Engineer: The target is a DUF6894 family protein from Methylobacterium: MPRFFFDTFDGLVVFDDEGTDLPDRAAARRHAHRALSDMMQSAPDRGSSVQFRADVRDAQNRRIMTATISFAIDETD

The starting binder is an antibody Fv: VH: QVQLQQSGPELVRPGVSVKISCKGSGYTFTDYWIHWVKQSHAESLEWIGVIRPRYGFTNYNQKFKDKATMTVDISSSTAYLELARLTSEDSAIYYCARGTIPLFGFRYWGQGTLVTVSS VL: DIVMTQTPKFLLVSAGDKVTITCKASQSIDKYLTWYQQKPGQSPKLLIYYASVRAAGVPDRFTGSGYGTDFTFTISTVQAEDLAVYFCQQDDELPATFGGGTKVEIK

This is the structural model for those sequences.
């Protein structure tokens, strides 16, 4: 079963030294999306804009995908 | 080796507060989230909430929002769970557990802290 | 909150029997389901994550399957040391929620 590594950025970088066994690249893609959602659900409610990133590396240490989520709140009144 | 070491058992009277500690070792404490889980009996597990040590951000289960307060001390790599205004319904084993991002269940658990509220 | 309905609540089996435990989620959780084993006096131990991925060191007799709302955990040939309470947990969204547990006893 291939192993993938999920480096996350939520203002500071966290390198994944442990990795996770997943069946394929499609599972890794769903997992990167989930990492962004988890970070959003747990993000501080302090700013008007937030950006999170997840980089996926394979067992050969190659970056195979990059996922980013961002939002901004503009209070118009 | 990753370890979560919790504080010892507590025997307390109703109406007081208790503060449970969870010391993480064998990993970079600020890189992982700490979750708290209540076990009231052998077949009852409830998620209390999660704290992100780096920022102190918390997400509480609504059920525990007025009961539990989660904090961290980064310098000692220790997470805390404070339970307020204790009643007999708060008697349980309380676990800390380390979560990943994304979460794939809890691979590492503390040994549990028994809280007994005597009437 | 996502409700996890776990069945059965209790199993009394002989060594060598097949054990089957099911969990049903109140809404789709994709494959974000974890199975734990809790032996008497111990903390829960993660056996299976992502519905079917066995954690390192977990014997092949433990398997998981399912997608969406219906999930199954199986012990193909139960052994005496498998006496425990087994839990499912969804980790698709917060609050994380657990099944009611299945107590497995060996006669």
């Amino acid at each position: 079963m291939p192993r993938f590594f999920f480096d996350t950025f939520d203002g500071l970088v966290v390198f994944d030294d442990e990795g996770t066994d997943l069946p394929d690249r499609a599972a890794a893609r769903r997992h990167a999306h989930r990492a962004l959602s988890d970070m959003m659900q747990s993000a501080p409610d302090r700013g008007s804009s937030v950006q999170f990133r997840a980089d996926v590396r394979d067992a050969q240490n190659r970056r195979i995908m990059t996922a980013t989520i961002s939002f901004a709140i503009d209070e118009t009144d | 080796q990753v370890q979560l070491q919790q504080s010892g058992p507590e025997l307390v009277r109703p109406g007081v507060s208790v503060k449970i500690s969870c010391k993480g070792s064998g990993y970079t404490f600020t890189d992982y989230w700490i979750h708290w889980v209540k076990q009231s009996h052998a077949e009852s597990l409830e998620w209390i909430g999660v704290i992100r040590p780096r920022y102190g951000f918390t997400n509480y289960n609504q059920k525990f929002k007025d009961k539990a307060t989660m904090t961290v001390d980064i310098s000692s790599s220790t997470a805390y769970l404070e339970l307020a205004r204790l009643t007999s319904e708060d008697s349980a084993i309380y676990y800390c557990a380390r979560g990943t991002i994304p979460l794939f269940g809890f691979r590492y658990w503390g040994q549990g802290t028994l809280v007994t509220v005597s009437s | 909150d996502i409700v996890m309905t776990q069945t059965p609540k209790f199993l009394l089996v002989s060594a060598g029997d097949k054990v089957t435990i099911t969990c049903k989620a109140s809404q789709s959780i994709d494959k974000y389901l974890t199975w734990y084993q809790q032996k008497p006096g111990q903390s829960p131990k993660l056996l299976i994550y992502y519905a079917s991925v066995r954690a390192a060191g977990v014997p092949d007799r433990f398997t998981g399957s399912g997608y969406g709302t219906d999930f199954t955990f199986t012990i193909s040939t139960v052994q005496a040391e498998d006496l425990a309470v087994y839990f499912c947990q969804q980790d698709d969204e917060l609050p994380a929620t657990f099944g009611g547990g299945t107590k497995v006893e060996i006669k």

How does it sit?

Analyst: Every structure and outcome here is predicted, with no binding measurements behind it. Numbering is sequential along each chain, and binder residues are marked heavy or light. Heavy W33 and CDR-H3 lie against the target's helical stretch from H31 to S42. Heavy R52 and heavy Y55 hold target loop residue D10, while heavy R98 pairs with target E18. Light-chain tyrosines cover target T20 to P23 and the helix around R30.

Engineer: The first step is heavy R52N/heavy F57Y/light Y50D. Heavy R52 pairs with target D10 and touches S42, and heavy F57 rests on target A43 and P44. Light Y50 covers target L22, P23 and A27 and hydrogen-bonds to R30. Is the variant a poorer binder?

Analyst: Yes, it is predicted to be far poorer, with no reliable pose. Losing a salt bridge or an aromatic contact could be responsible, but the mutations cannot be separated.

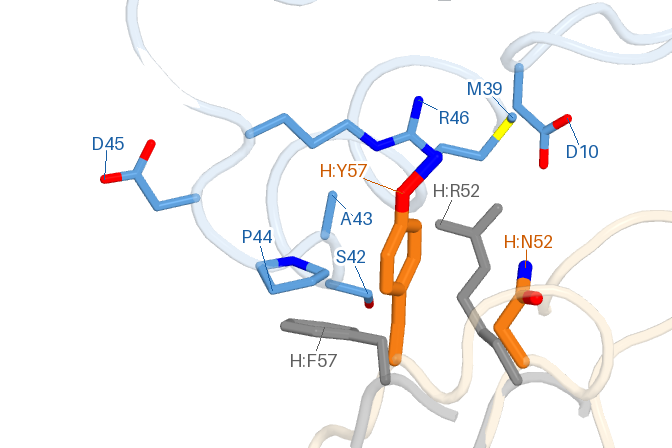
Heavy F57Y and heavy R52N near target D10, S42, A43 and P44, with old side chains gray, new ones orange and target residues blue. Throughout, dashed lines are the polar contacts of just the one model drawn; the discussion ignores those that don't recur across predictions.

Engineer: Heavy F57V/heavy P102L/light L94F replaces the ring on target A43 and P44, a proline against H31, R34 and A35, and a leucine grazing Q41 and S42. What happens to engagement?

Analyst: Predicted engagement hardly changes, so the start remains the running best. Heavy V57 meets target S42 and P44, heavy L102 meets target F6 and A35, and light F94 has no lasting contact. Heavy Y55 gains target P44 and R46 while heavy W33 loses target M39, so gains and losses may cancel.

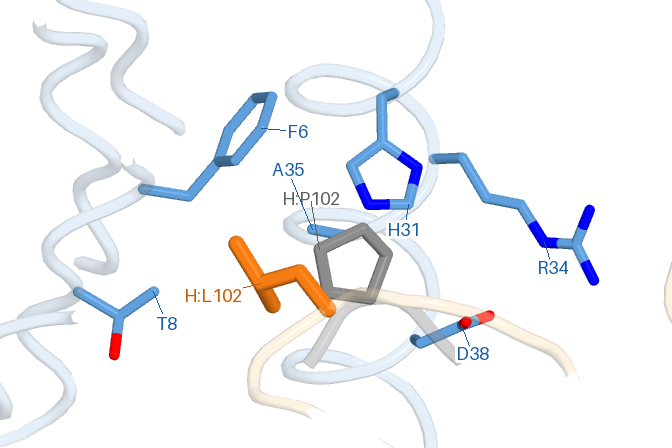
Heavy P102L with target F6, H31, R34 and A35.

Engineer: Heavy N59 hydrogen-bonds to the backbone of target Q41. If heavy N59H were the only difference, would binding stay the same?

Analyst: No, it is expected to decrease. The pose is uncertain, but the bulkier ring may be unable to reproduce the amide's hydrogen bond.

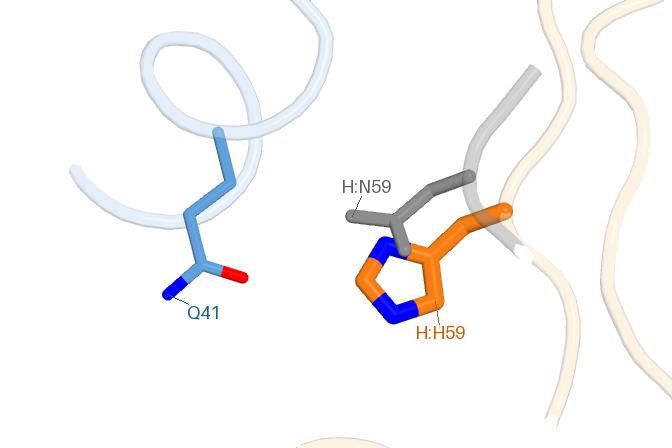
Heavy N59H beside target Q41.

Engineer: Heavy W33 lies against target D38, M39 and S42, and light V53 against target M1. Does heavy W33F/light V53K make the binder stickier?

Analyst: No, it is modelled as far less sticky, without a dependable placement. A smaller ring may cover the helix poorly, or lysine may suit the methionine contact badly.

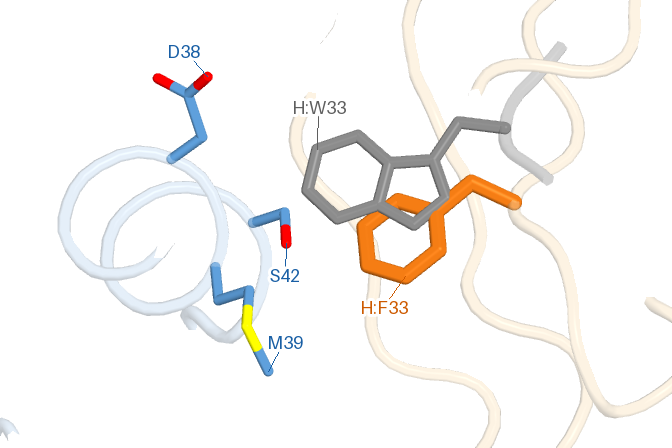
Heavy W33F with target D38, M39 and S42.

Engineer: Heavy F57H changes just the ring on target A43 and P44. Does it bind more poorly than the running best?

Analyst: Yes, predicted binding is weaker. No trustworthy pose emerges, though a more polar ring plausibly suits alanine and proline less well.

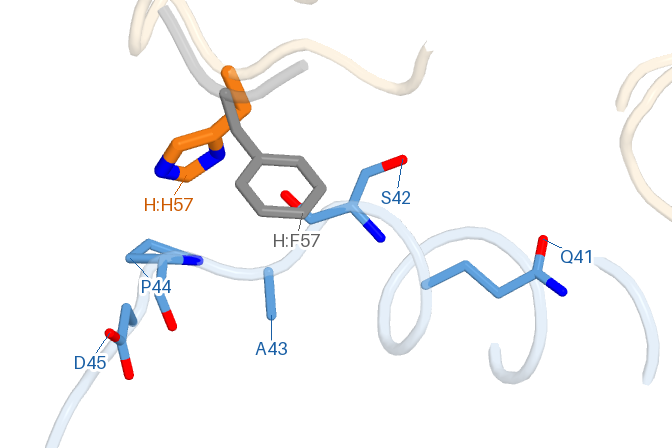
Heavy F57H near target S42, A43 and P44.

Engineer: Light Y50H replaces the tyrosine that spans target L22, P23 and A27 and bonds to R30. Predict the consequence.

Analyst: Much weaker engagement is expected, and the complex has no clear arrangement. Histidine probably lacks the reach and nonpolar surface that tyrosine offers this patch.

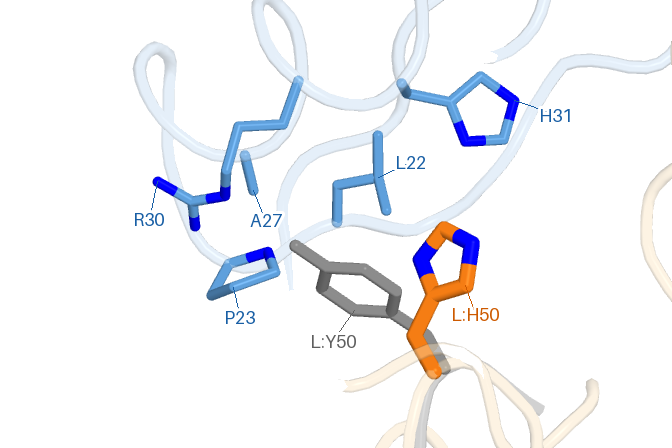
Light Y50H with target L22, P23, A27 and R30.

Engineer: Light Y32 bonds to the backbone of target R30 and leans on R34. Heavy F57 still covers target A43 and P44, and heavy P102 target H31, R34 and A35. Would heavy F57L/heavy P102K/light Y32E leave binding unchanged?

Analyst: Yes, computed binding is about the same, so these are not kept. Heavy L57 retains both contacts, heavy K102 retains target H31 and A35, and light E32 forms salt bridges with target R30 and R34. Light Y50 loses its bond to target R30, which may help offset the new charge pairs.

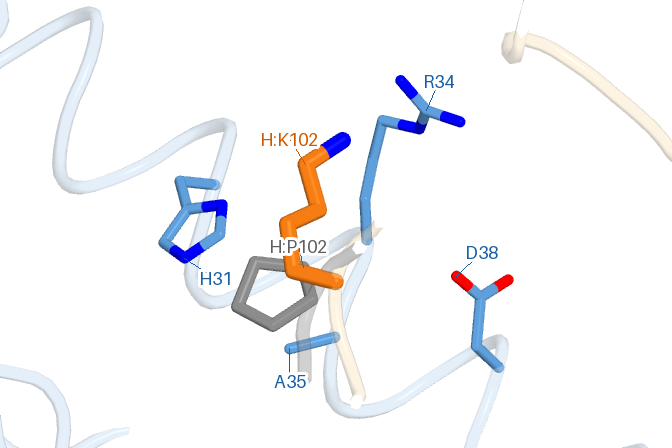
Heavy P102K near target H31, R34, A35 and D38.

Engineer: Heavy D31 touches target V14, and light V53 touches target M1. Is heavy D31V/light V53R stickier?

Analyst: No, far less sticky in the prediction, with no settled pose. Both variants with a long, positive side chain at light 53 fare badly, which suggests a mismatch, but each carries another mutation.

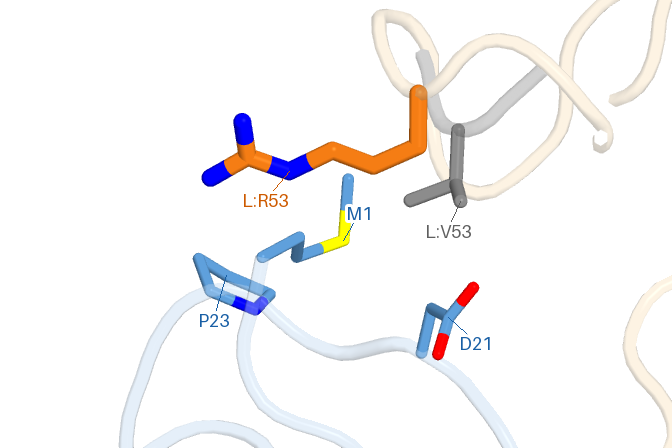
Light V53R with target M1, D21 and P23.

Engineer: Light D92 only grazes target R34. Does light D92E weaken binding?

Analyst: No, predicted binding is comparable, and the running best stands. Glutamate keeps the charge and the same marginal contact, which probably explains it.

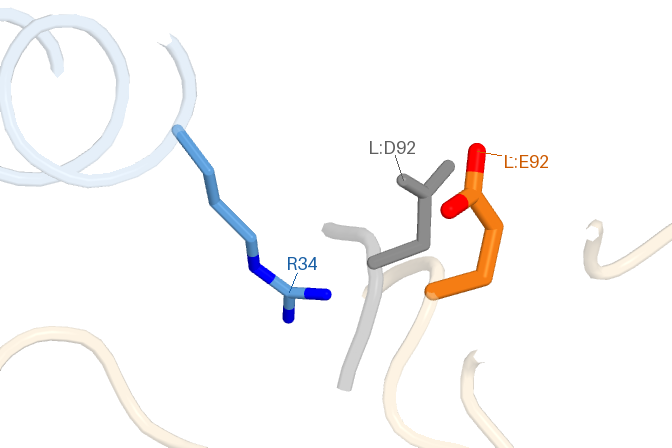
Light D92E beside target R34.

Engineer: Light Y32W replaces the tyrosine that bonds to target R30's backbone and leans on R34. What do you expect for engagement?

Analyst: Much stronger predicted engagement, and this becomes the running best. Light W32 gives up the hydrogen bond but lies against target R30, H31 and R34. A broad indole suits arginine and histidine side chains, so the added packing likely outweighs the lost bond.

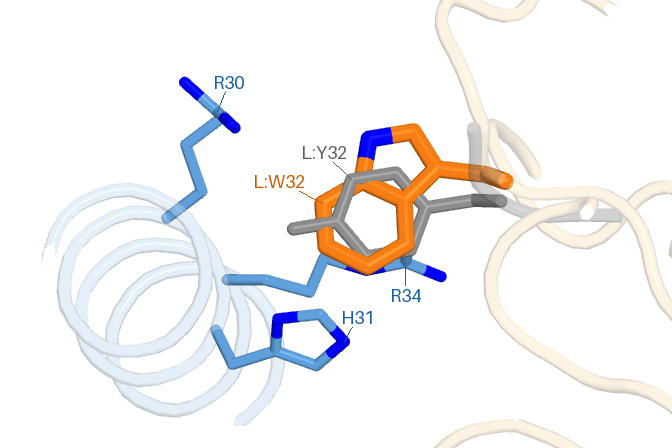
Light Y32W with target R30, H31 and R34.

Engineer: With light W32 carried forward, light D92 still just brushes target R34. Would binding stay the same with light D92W?

Analyst: No, it is computed to fall sharply. Light W92 makes a backbone hydrogen bond to target R34, but light D91 loses the salt bridge it has with that arginine in the running best. Heavy Y55 also loses a bond to target D10's backbone. The bulky ring may shift the wider interface.

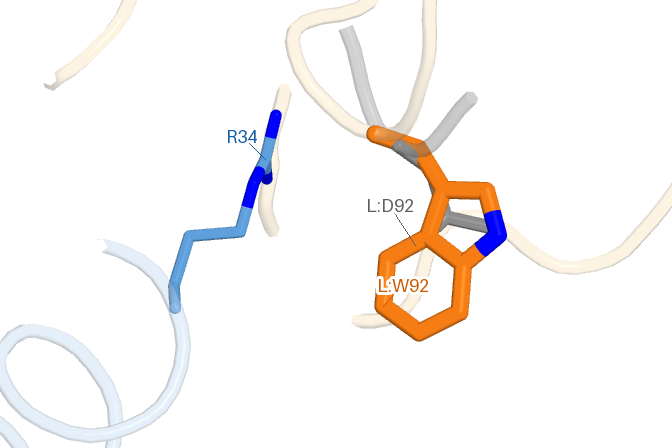
Light D92W beside target R34.

Engineer: Does light D92F, at that same glancing contact with target R34, make it stickier?

Analyst: No, it is predicted to be less sticky. Phenylalanine also hardly reaches target R34, so the contacts do not explain the drop.

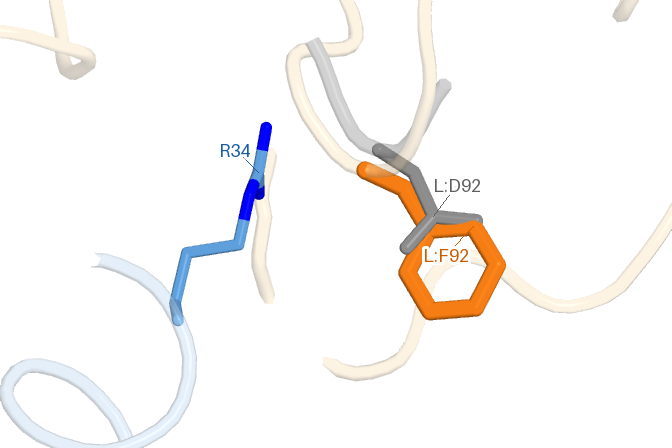
Light D92F beside target R34.

Engineer: Heavy F57Y/heavy F104T/light D92Y changes the ring on target A43 and P44, the ring on target H31, and the aspartate near target R34. Is this a poorer binder?

Analyst: No, it is predicted to bind more strongly, and all three join the running best. Heavy Y57 rests on target P44, heavy T104 skims target T20 and H31, and light Y92 skims target R34. Heavy P102 gains contact with target R34 and heavy L103 a backbone bond to target D38, although light D91 loses its salt bridge. CDR-H3 may seat better, but no single mutation can take the credit.

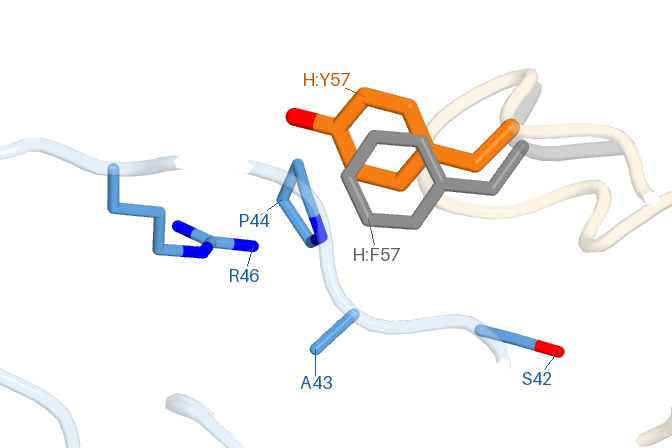
Heavy F57Y near target S42, A43, P44 and R46.

Engineer: Heavy Y32 hydrogen-bonds to target E18, heavy Y55 bonds to and touches target D10, and light Y50 now covers target A27 and H31. Predict the effect of heavy Y32F/heavy Y55F/light Y50D.

Analyst: Far weaker engagement is expected, with no credible pose. The phenylalanines lack the bonding hydroxyls, and aspartate removes a ring from the helix. Any of these could matter, though every variant lacking light Y50 fares very poorly.

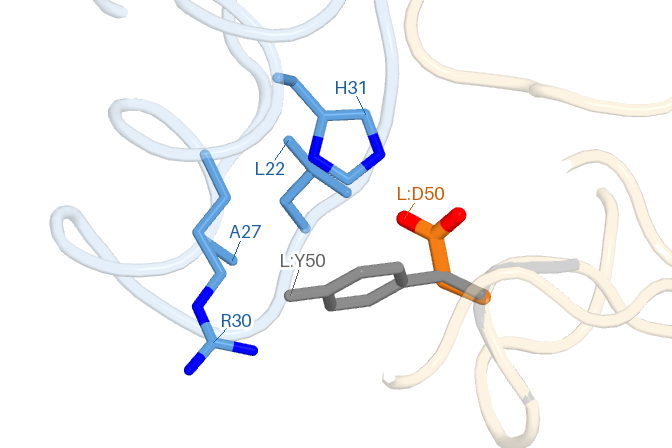
Light Y50D, laid onto the earlier design's pose, with target L22, A27, R30 and H31.

Engineer: Light L94 scarcely reaches target Q41. With light L94Y alone, would binding remain the same?

Analyst: Yes, roughly the same as modelled, so it is not kept. Tyrosine stays just as peripheral, and added packing elsewhere, on target E18 and T20, apparently counts for little.

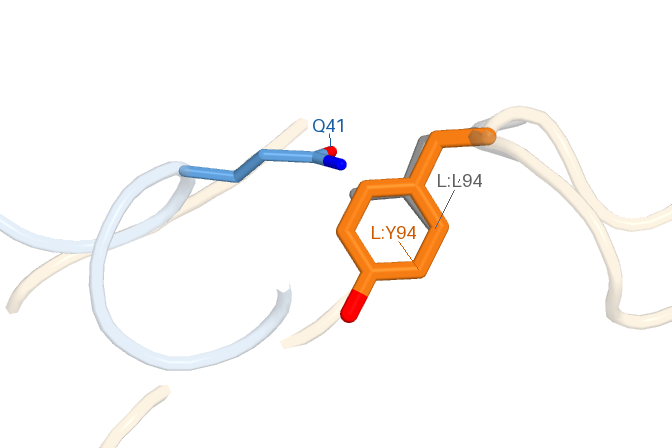
Light L94Y beside target Q41.

Engineer: Heavy T100 grazes target D38, and the backbone of heavy L103 bonds to it. Does heavy T100G/heavy L103S make the binder stickier?

Analyst: Yes, it is predicted to be stickier, and both are carried forward. Heavy G100 has no steady contact, while heavy S103 touches and hydrogen-bonds to target R34. Heavy I101 gains target D38, heavy P102 trades target R34 and A35 for T20, and light D91 regains its salt bridge. Glycine may let the loop resettle while serine gives the arginine a polar partner, but neither is tested alone.

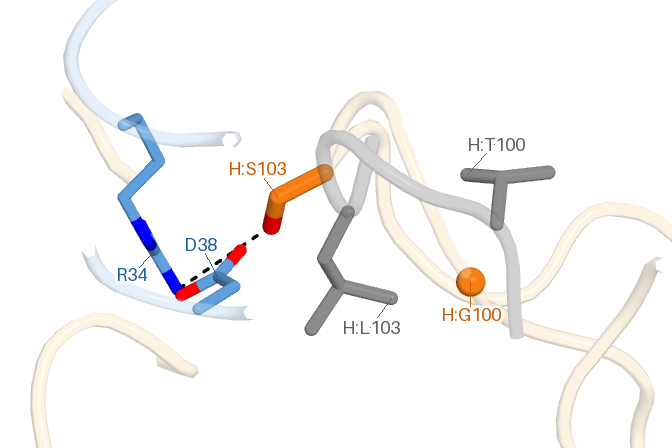
Heavy L103S and heavy T100G with target R34 and D38.

Engineer: Heavy Y27 brushes target E18, heavy Y55 bonds to target D10, and light D30 forms a salt bridge with target R30. Does heavy Y27L/heavy Y55R/light D30W bind more poorly?

Analyst: No, computed binding is comparable, and the running best is unchanged. Heavy L27 makes no lasting contact, and light W30 lies on target R30. Heavy R55 bonds to target D10's backbone and meets R46, bringing like charges close. New packing may balance that repulsion and the lost hydrogen bonds to target E18 and R30.

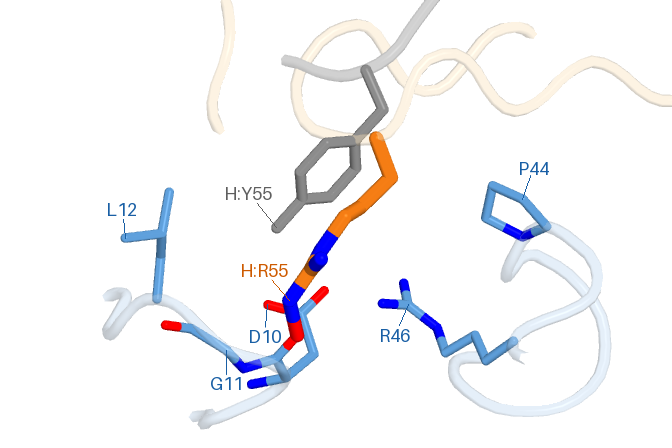
Heavy Y55R near target D10, L12, P44 and R46.

Engineer: Heavy R52 has a salt bridge with target D10 and a hydrogen bond to S42. What does heavy R52H do to engagement?

Analyst: It is predicted to weaken it. Heavy H52 merely grazes target V14, and heavy Y55 switches its hydrogen bonding from target D10 to T8. Histidine, shorter and mostly neutral, probably cannot hold the aspartate as arginine does.

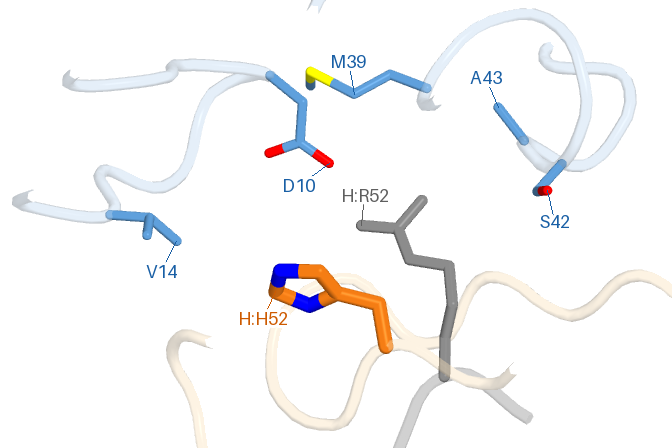
Heavy R52H with target D10, V14 and S42.

Engineer: Which design comes out best overall?

Analyst: The one carrying heavy F57Y/T100G/L103S/F104T and light Y32W/D92Y. It is predicted to bind far better than the start, with a confidently modelled interface. Its sequence is: VH: QVQLQQSGPELVRPGVSVKISCKGSGYTFTDYWIHWVKQSHAESLEWIGVIRPRYGYTNYNQKFKDKATMTVDISSSTAYLELARLTSEDSAIYYCARGGIPSTGFRYWGQGTLVTVSS VL: DIVMTQTPKFLLVSAGDKVTITCKASQSIDKWLTWYQQKPGQSPKLLIYYASVRAAGVPDRFTGSGYGTDFTFTISTVQAEDLAVYFCQQDYELPATFGGGTKVEIK

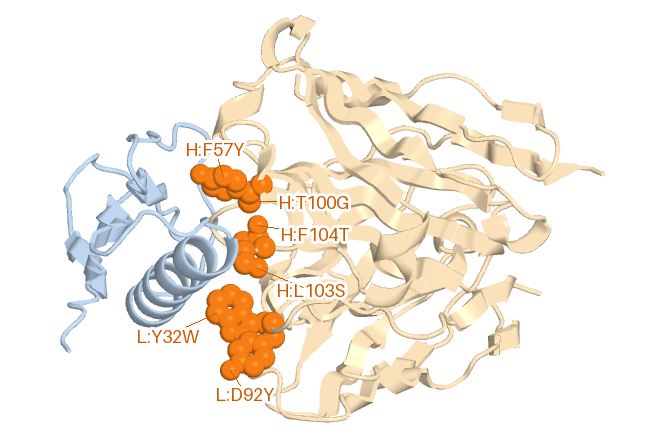
The whole final complex, with the target pale blue, the binder pale orange and side chains that differ from the start as orange spheres.

Engineer: What does this target want from a binder?

Analyst: The predictions favor aromatic cover on target R30, H31 and R34, with polar partners around it. Tryptophan at light 32 is the only gain traced to a single mutation. Beside it, light Y50 covers target A27 and H31, light D30 and light D91 pair with the arginines, and heavy S103 bonds to target R34. Smaller residues at heavy 100, 103 and 104 are favored, though only as parts of combinations.

At target D10 and E18, the favored design has arginines at heavy 52 and 98, supported by tyrosines at heavy 55 and 32. Heavy W33 and heavy I101 supply packing around target D38. Heavy 57 appears to accept tyrosine or a nonpolar side chain.

The predictions argue against replacing light Y50, against histidine at heavy 52, 57 or 59, and against tryptophan or phenylalanine alone at light 92, even though tyrosine there is part of a favored combination. Less certainly, they disfavor shrinking heavy W33 or putting a positive charge at light 53.